Engineer: How does a nanobody grip a surface where greasy side chains lie among acidic loops? The target is a bacterial resolvase/invertase-type recombinase catalytic domain-containing protein.

Its sequence is: MYQTEFCEVKYEPNYNVVFVKWKKFCCNEDYRAPLEYALNIIKEHENCAYVADTRSGFENIPEDTRWVADYFMPKAVEYGCKCIYFIIDEKNSLKEELEGQASDSSDIIAFKYIYNLDEVEAVDA

The starting nanobody, numbered sequentially rather than by an antibody scheme, is: QLQLVESGGGLVQAGGSMRLSCAASRNAVFQYMGWHRQAPGKQRELVAKIYNGRIYYADSVKGRFTISRDNTKNTVYLQMNSLKVEDTAVYYCAAVLLMEAILYWGQGTQVTVSS

Backbone model:
Amino acid sequence: MYQTEFCEVKYEPNYNVVFVKWKKFCCNEDYRAPLEYALNIIKEHENCAYVADTRSGFENIPEDTRWVADYFMPKAVEYGCKCIYFIIDEKNSLKEELEGQASDSSDIIAFKYIYNLDEVEAVDA
Amino acid sequence: QLQLVESGGGLVQAGGSMRLSCAASRNAVFQYMGWHRQAPGKQRELVAKIYNGRIYYADSVKGRFTISRDNTKNTVYLQMNSLKVEDTAVYYCAAVLLMEAILYWGQGTQVTVSS
Repeated sequence: MYQTEFCEVKYEPNYNVVFVKWKKFCCNEDYRAPLEYALNIIKEHENCAYVADTRSGFENIPEDTRWVADYFMPKAVEYGCKCIYFIIDEKNSLKEELEGQASDSSDIIAFKYIYNLDEVEAVDA
Repeated sequence: QLQLVESGGGLVQAGGSMRLSCAASRNAVFQYMGWHRQAPGKQRELVAKIYNGRIYYADSVKGRFTISRDNTKNTVYLQMNSLKVEDTAVYYCAAVLLMEAILYWGQGTQVTVSS
């Protein structure tokens, strides 16, 4: 398990996922180093998915979003990740607004919104 | 914080055309871009979206509306043709940035279609 004041990263063998919990806003190395650790987990476990607990609700700085687009996402796809899940609060309307009308997981990598970790098997099956 | 600003709404006669624009306040990498609308007394509904590189249209607008994006201007468009009175609504732009779970909404632009 990887842990800082900003996040917690661990492998969840029952779901074959890397779980990342964001505790508070971070950027640059404080944001990127945990995700490098997560990439190593994805590399070591075939078809490992990525789950982020994003209920802390912060916006990334533009440089980190670019780094995710140019580095993290391509590496995650290369290492076999097919799905990224975001754990959101039940009062957050994002799931209903985005998935309720046209949900589809046929892309190279899918983005999904869930309320708790145990939904992963229900969504993957 | 990212802000979305819609423009292009107004009054149009049935059968007419109108183009809505949604400008993002900064360069961003989007996971989701979409148009939603809310008619008086009704729930807000999805009109069109770009999600994971795929385009979706609600059945009520398919063939009449076109969503598109200008990557150089951080702007998404909704071209609305063959407008009907039932298209009258406040239209909202919505977006999610890559690897985030924050849904951003614009303030809305009124589209009124007169018979």

Analyst: Every structure and effect here is a prediction, untested by experiment.

Engineer: What does binder Met99 to Gly do in CDR3?

Analyst: Predicted affinity falls. Methionine nestles among target Tyr50, Val68, Phe72, Met73, Ile84 and Phe86, while glycine only grazes the site, probably leaving that hydrophobic pocket unfilled.

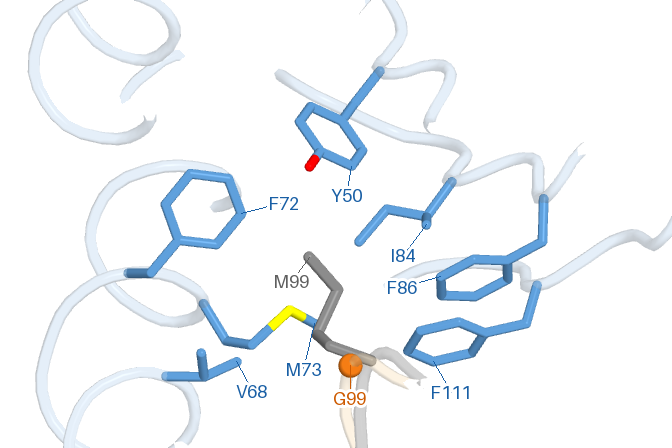
Binder Met99 to Gly, with the old residue gray, the new orange, and target residues including Tyr50, Val68 and Phe86 blue. These views use one predicted model apiece and draw its polar contacts as dashes; the description keeps to bonds found in a majority of the models.

Engineer: And Val96 to Ser, in the same loop?

Analyst: The predicted effect is negative. Valine rests against target Leu98, whereas serine merely brushes target Leu94 and Leu98. A small hydroxyl seems a poor partner for these leucines.

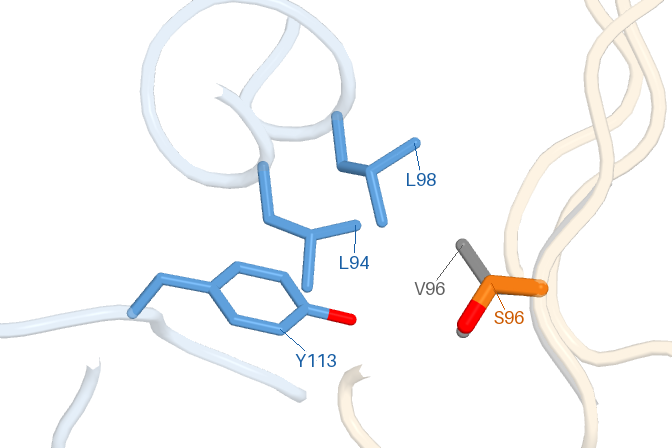
Binder Val96 to Ser, with target Leu94, Leu98 and Tyr113.

Engineer: What about Asn52 to Ile in CDR2, together with Met99 to Ala?

Analyst: Predicted affinity falls sharply. Isoleucine retains the contact with target Phe111, but alanine hardly reaches the pocket methionine fills. That echoes the glycine result, though this round cannot separate the mutations.

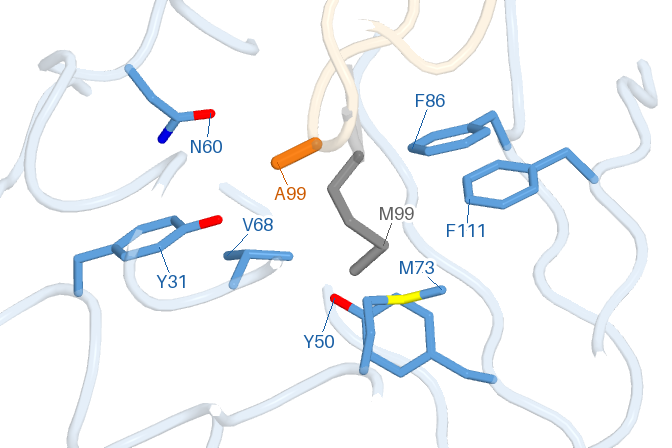
Binder Met99 to Ala, with target Tyr50, Val68, Met73 and Phe86.

Engineer: How does Gln31 to Leu fare in CDR1?

Analyst: It is predicted to be beneficial, and this variant replaces the start as the working design. Leucine keeps glutamine's contact with target Phe111, giving up Phe86 and a hydrogen bond to Tyr113. A nonpolar side chain may suit these aromatic surroundings better. Hydrogen bonds also appear from binder Asn52 to target Ile109 and from binder Ala101 to target Asn92.

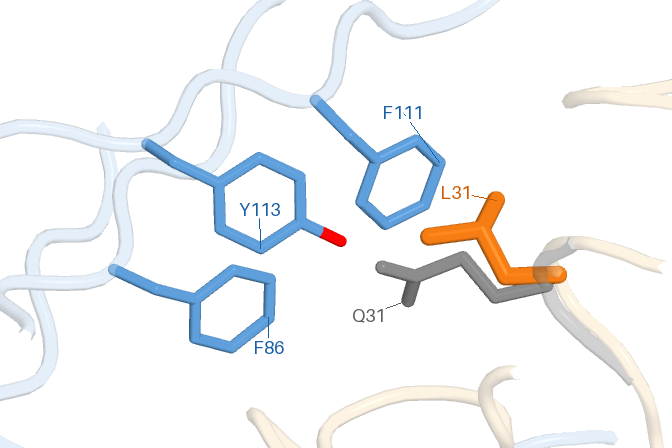
Binder Gln31 to Leu, with target Phe86, Phe111 and Tyr113.

Engineer: From there, what does Glu100 to Ser do in CDR3?

Analyst: It lowers predicted affinity. Glutamate lies along target Glu59 and Asn60, hydrogen-bonding to the latter's backbone. Serine loses these contacts, presumably for lack of reach.

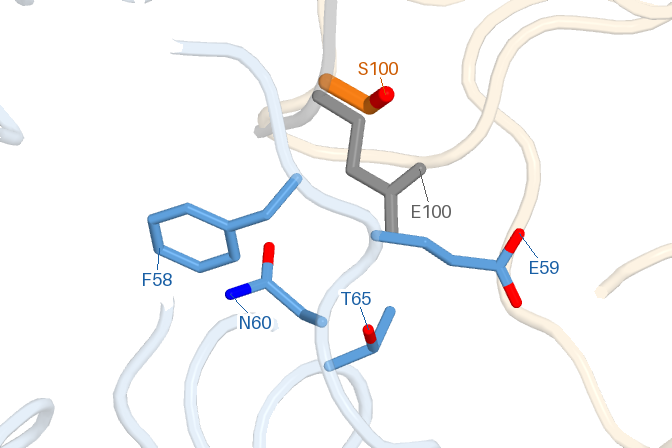
Binder Glu100 to Ser, with target Phe58, Glu59 and Asn60.

Engineer: And Tyr51 to Phe in CDR2, paired with Glu100 to Thr?

Analyst: The pair is predicted to be roughly neutral and is not kept. The ring trades target Leu98 and Gln101 for Tyr113, while threonine loses the bond to target Asn60. A gain might offset a loss, but neither mutation is isolated.

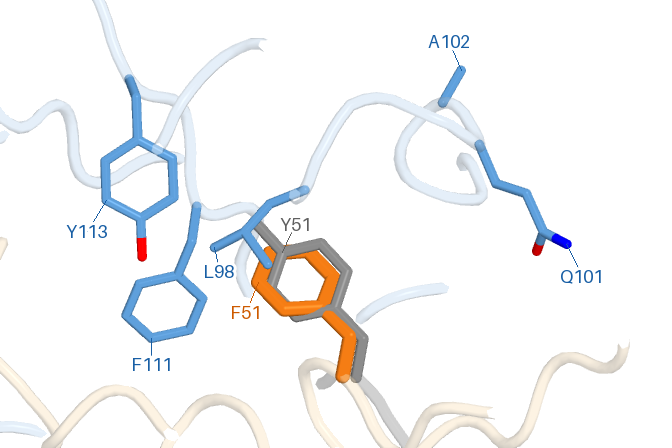
Binder Tyr51 to Phe, with target Leu98, Gln101 and Tyr113.

Engineer: What if Tyr51 to Phe comes with Tyr56 to Ser, also in CDR2?

Analyst: Predicted affinity rises, and both join the working design. Phenylalanine keeps target Leu98 and Gln101 and adds Phe111 and Tyr113, while position 56 lets go of target Gln101. Binder Lys49 also gains hydrogen bonds to the target backbone. Better aromatic packing is a plausible cause, but the credit belongs to the pair.

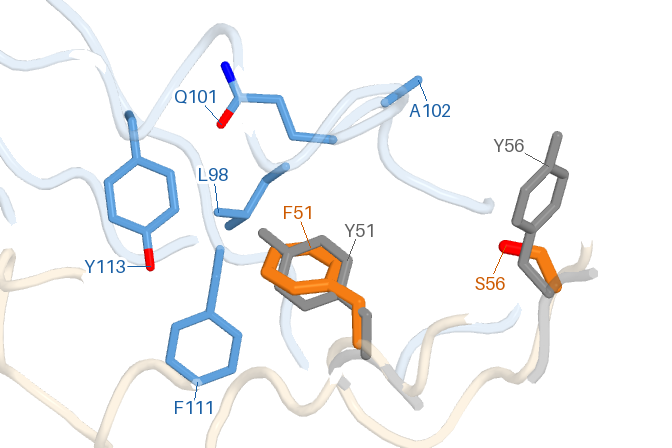
Binder Tyr51 to Phe and Tyr56 to Ser, with target Leu98, Gln101, Phe111 and Tyr113.

Engineer: How about Leu31 to Pro, with Ile102 to Val in CDR3?

Analyst: The predicted effect is strongly negative. Proline still meets target Phe111, but valine loses isoleucine's hold on target Gly57, Phe58 and Glu59. Either the shorter side chain or proline's constraint on CDR1 could be responsible.

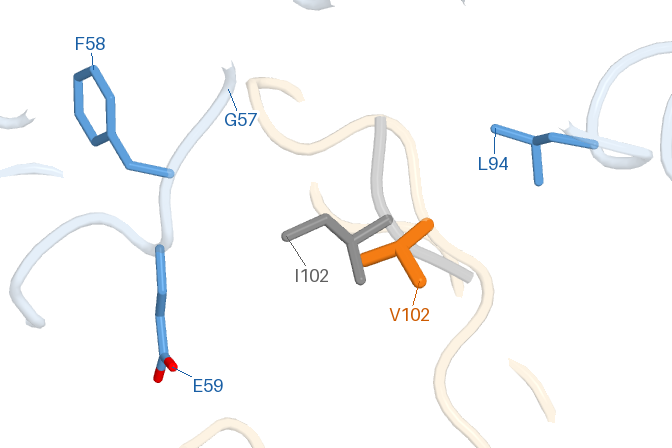
Binder Ile102 to Val, with target Gly57, Phe58, Glu59 and Leu94.

Engineer: What does Ala101 to Pro do in CDR3?

Analyst: Predicted affinity is essentially unchanged, so alanine stays. Proline preserves the backbone hydrogen bond to target Asn92 and adds contact with Thr54, apparently fitting without much benefit.

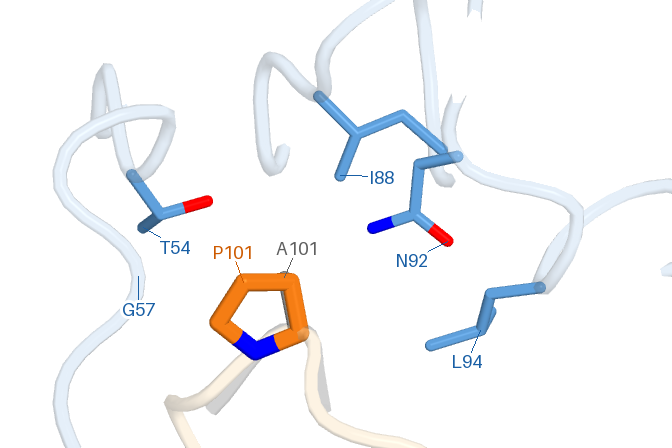
Binder Ala101 to Pro, with target Thr54 and Asn92.

Engineer: And Leu31 to Glu?

Analyst: That is predicted to be highly deleterious. Glutamate keeps the contact with target Phe111 and restores the hydrogen bond to Tyr113, but taking a charge out of water beside aromatic rings probably costs more than the bond repays. Glutamine makes that bond too, and also trails leucine.

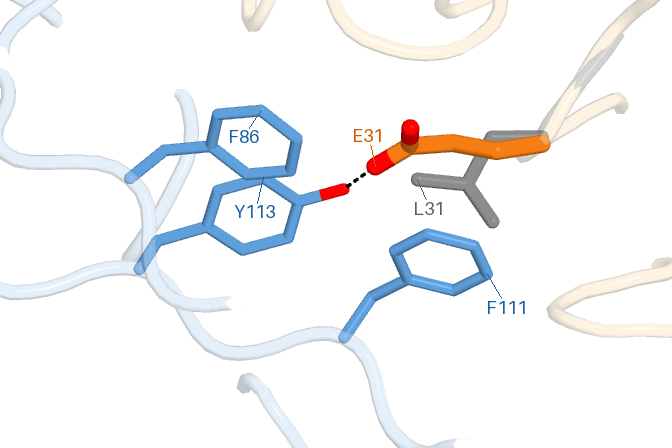
Binder Leu31 to Glu, with target Phe86, Phe111 and Tyr113.

Engineer: What happens with Lys49 to Val in CDR2?

Analyst: Predicted affinity drops. Lysine hydrogen-bonds to the backbone of target Leu98, Glu99 and Gly100. Valine's short side chain has no donor for those carbonyls and only skims target Gln101.

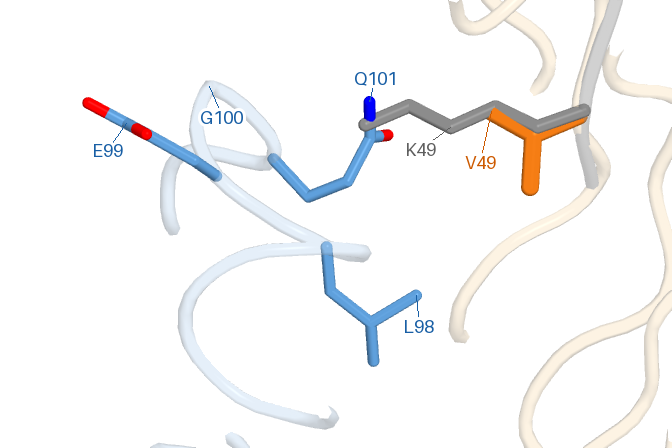
Binder Lys49 to Val, with target Leu98, Glu99, Gly100 and Gln101.

Engineer: What about binder Arg26 to Lys in CDR1, plus Leu98 to Phe in CDR3?

Analyst: Together they bring a large fall in predicted affinity. Lysine keeps the salt bridge to target Glu59 but loses Pro62. Phenylalanine keeps target Phe111 but loses Val68 and Ala69. Charge and hydrophobicity are preserved, so shape probably matters at one or both positions.

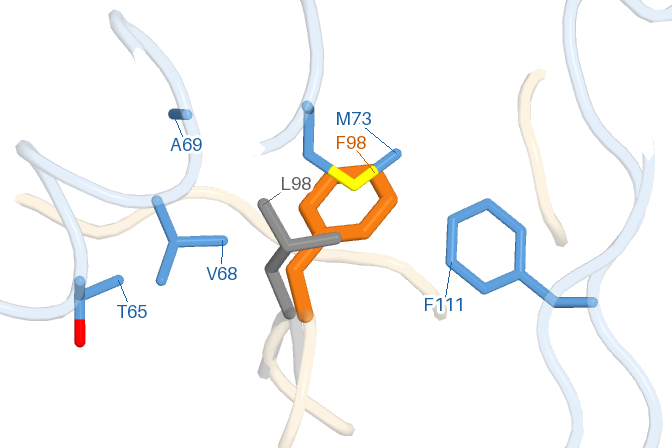
Binder Leu98 to Phe, with target Val68, Ala69 and Phe111.

Engineer: How does Ala101 to Leu fare?

Analyst: Its predicted effect is strongly negative. Leucine reaches target Thr54 and Phe86, but the bond to Asn92 disappears, as do the salt bridges from binder Arg26 and Arg44 to target Glu59 and Glu97. Since compact proline is tolerated, leucine's bulk may be shifting the binder.

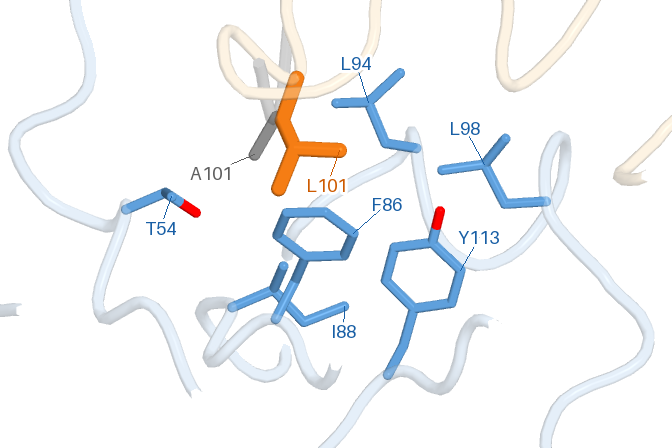
Binder Ala101 to Leu, with target Thr54, Phe86 and Ile88.

Engineer: And Met33 to Ser in CDR1?

Analyst: The predicted effect is positive, and Ser33 enters the working design. Neither residue makes lasting contact with the target, and binder Met99 loses target Phe72, so the contacts do not explain the gain.

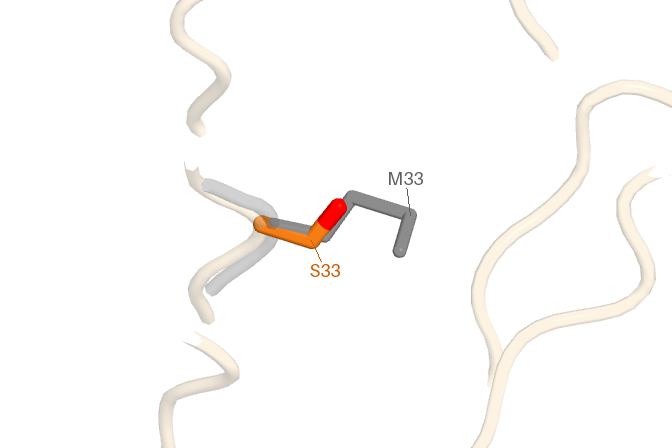
Binder Met33 to Ser, with no target residue near enough to draw.

Engineer: What does Arg26 to Leu do alongside Ile102 to Met?

Analyst: The combination is predicted to be deleterious. Leucine stays against target Pro62 but cannot form the salt bridge to Glu59. Methionine retains target Phe58 while losing Gly57 and Glu59.

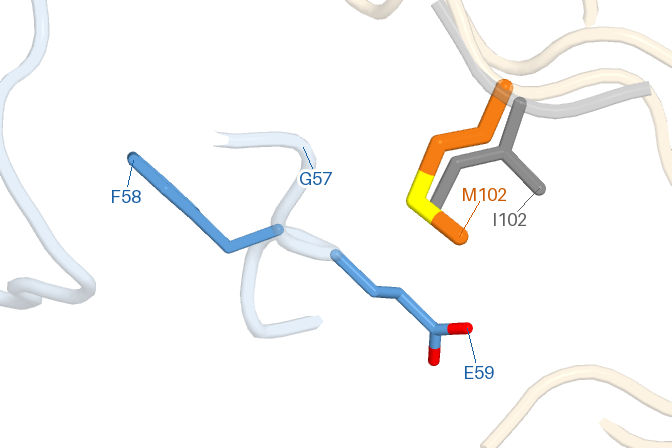
Binder Ile102 to Met, with target Gly57, Phe58 and Glu59.

Engineer: And Arg26 to Leu alone?

Analyst: Predicted affinity falls here too. Contact with target Pro62 survives and the bridge to Glu59 goes, suggesting that the positive charge matters. This mutation is enough to cause a loss, which leaves methionine's part in the previous round uncertain.

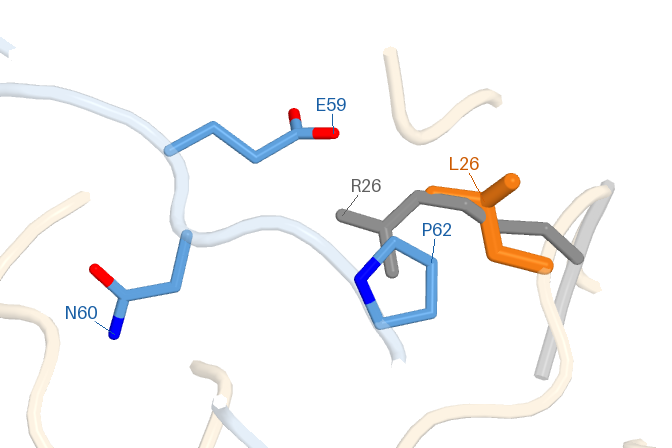
Binder Arg26 to Leu, with target Glu59, Asn60 and Pro62.

Engineer: What about Phe51 to Trp with Arg54 to Ile, both in CDR2?

Analyst: The predicted effect is negative. Tryptophan holds target Leu98, Phe111 and Tyr113 but loses Gln101, and isoleucine gives up arginine's salt bridges to target Asp104 and Asp107. Binder Lys49 also loses some of its bonds to the target backbone. The missing charge, the larger ring or both may be the cause.

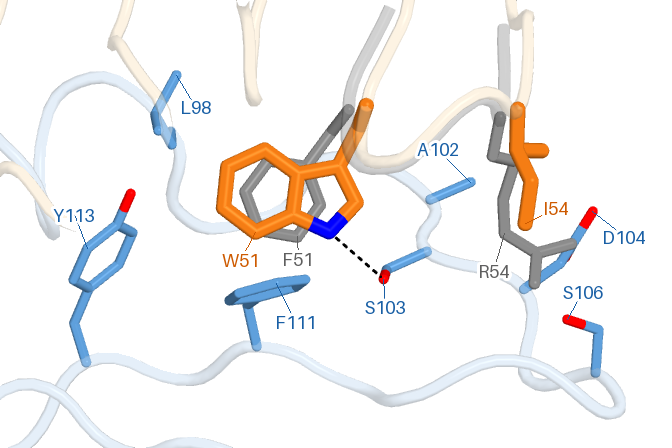
Binder Phe51 to Trp and Arg54 to Ile, with target Leu98, Asp104, Phe111 and Tyr113.

Engineer: Which design comes out best overall?

Analyst: The one carrying Gln31 to Leu, Met33 to Ser, Tyr51 to Phe and Tyr56 to Ser. It is predicted to be far better than the start, with a confidently modelled interface.

Its sequence is: QLQLVESGGGLVQAGGSMRLSCAASRNAVFLYSGWHRQAPGKQRELVAKIFNGRISYADSVKGRFTISRDNTKNTVYLQMNSLKVEDTAVYYCAAVLLMEAILYWGQGTQVTVSS

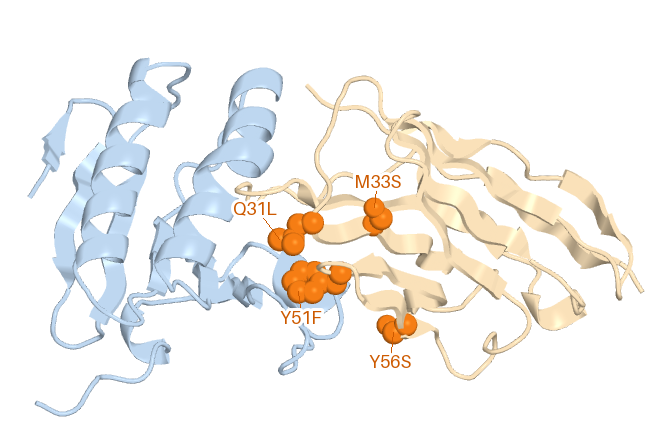
The final complex, with the target pale blue, the binder pale orange and side chains that differ from the start as orange spheres.

Engineer: So what does this target want from a binder?

Analyst: The predictions favor well-fitted nonpolar side chains on its hydrophobic surface: binder Met99 in the pocket by target Tyr50, Val68 and Phe86, binder Val96 by target Leu94, and binder Leu31 against target Phe111. Binder Phe51, Leu98 and Ile102 also seem to carry the interface, though their evidence comes from paired mutations.

Around that core, they favor long, charged side chains with specific partners: binder Arg26 for target Glu59, binder Lys49 and Glu100 for the target's loop backbones, and probably binder Arg54 for target Asp104 and Asp107. Serine is favored at binder position 33 and, together with Phe51, at 56, although neither serine holds the target.

On the binder, the predictions argue against shrinking positions 96 or 99, serine at 100, a polar or acidic residue at 31, a bulky one at 101, and removing the positive charge at 26 or 49.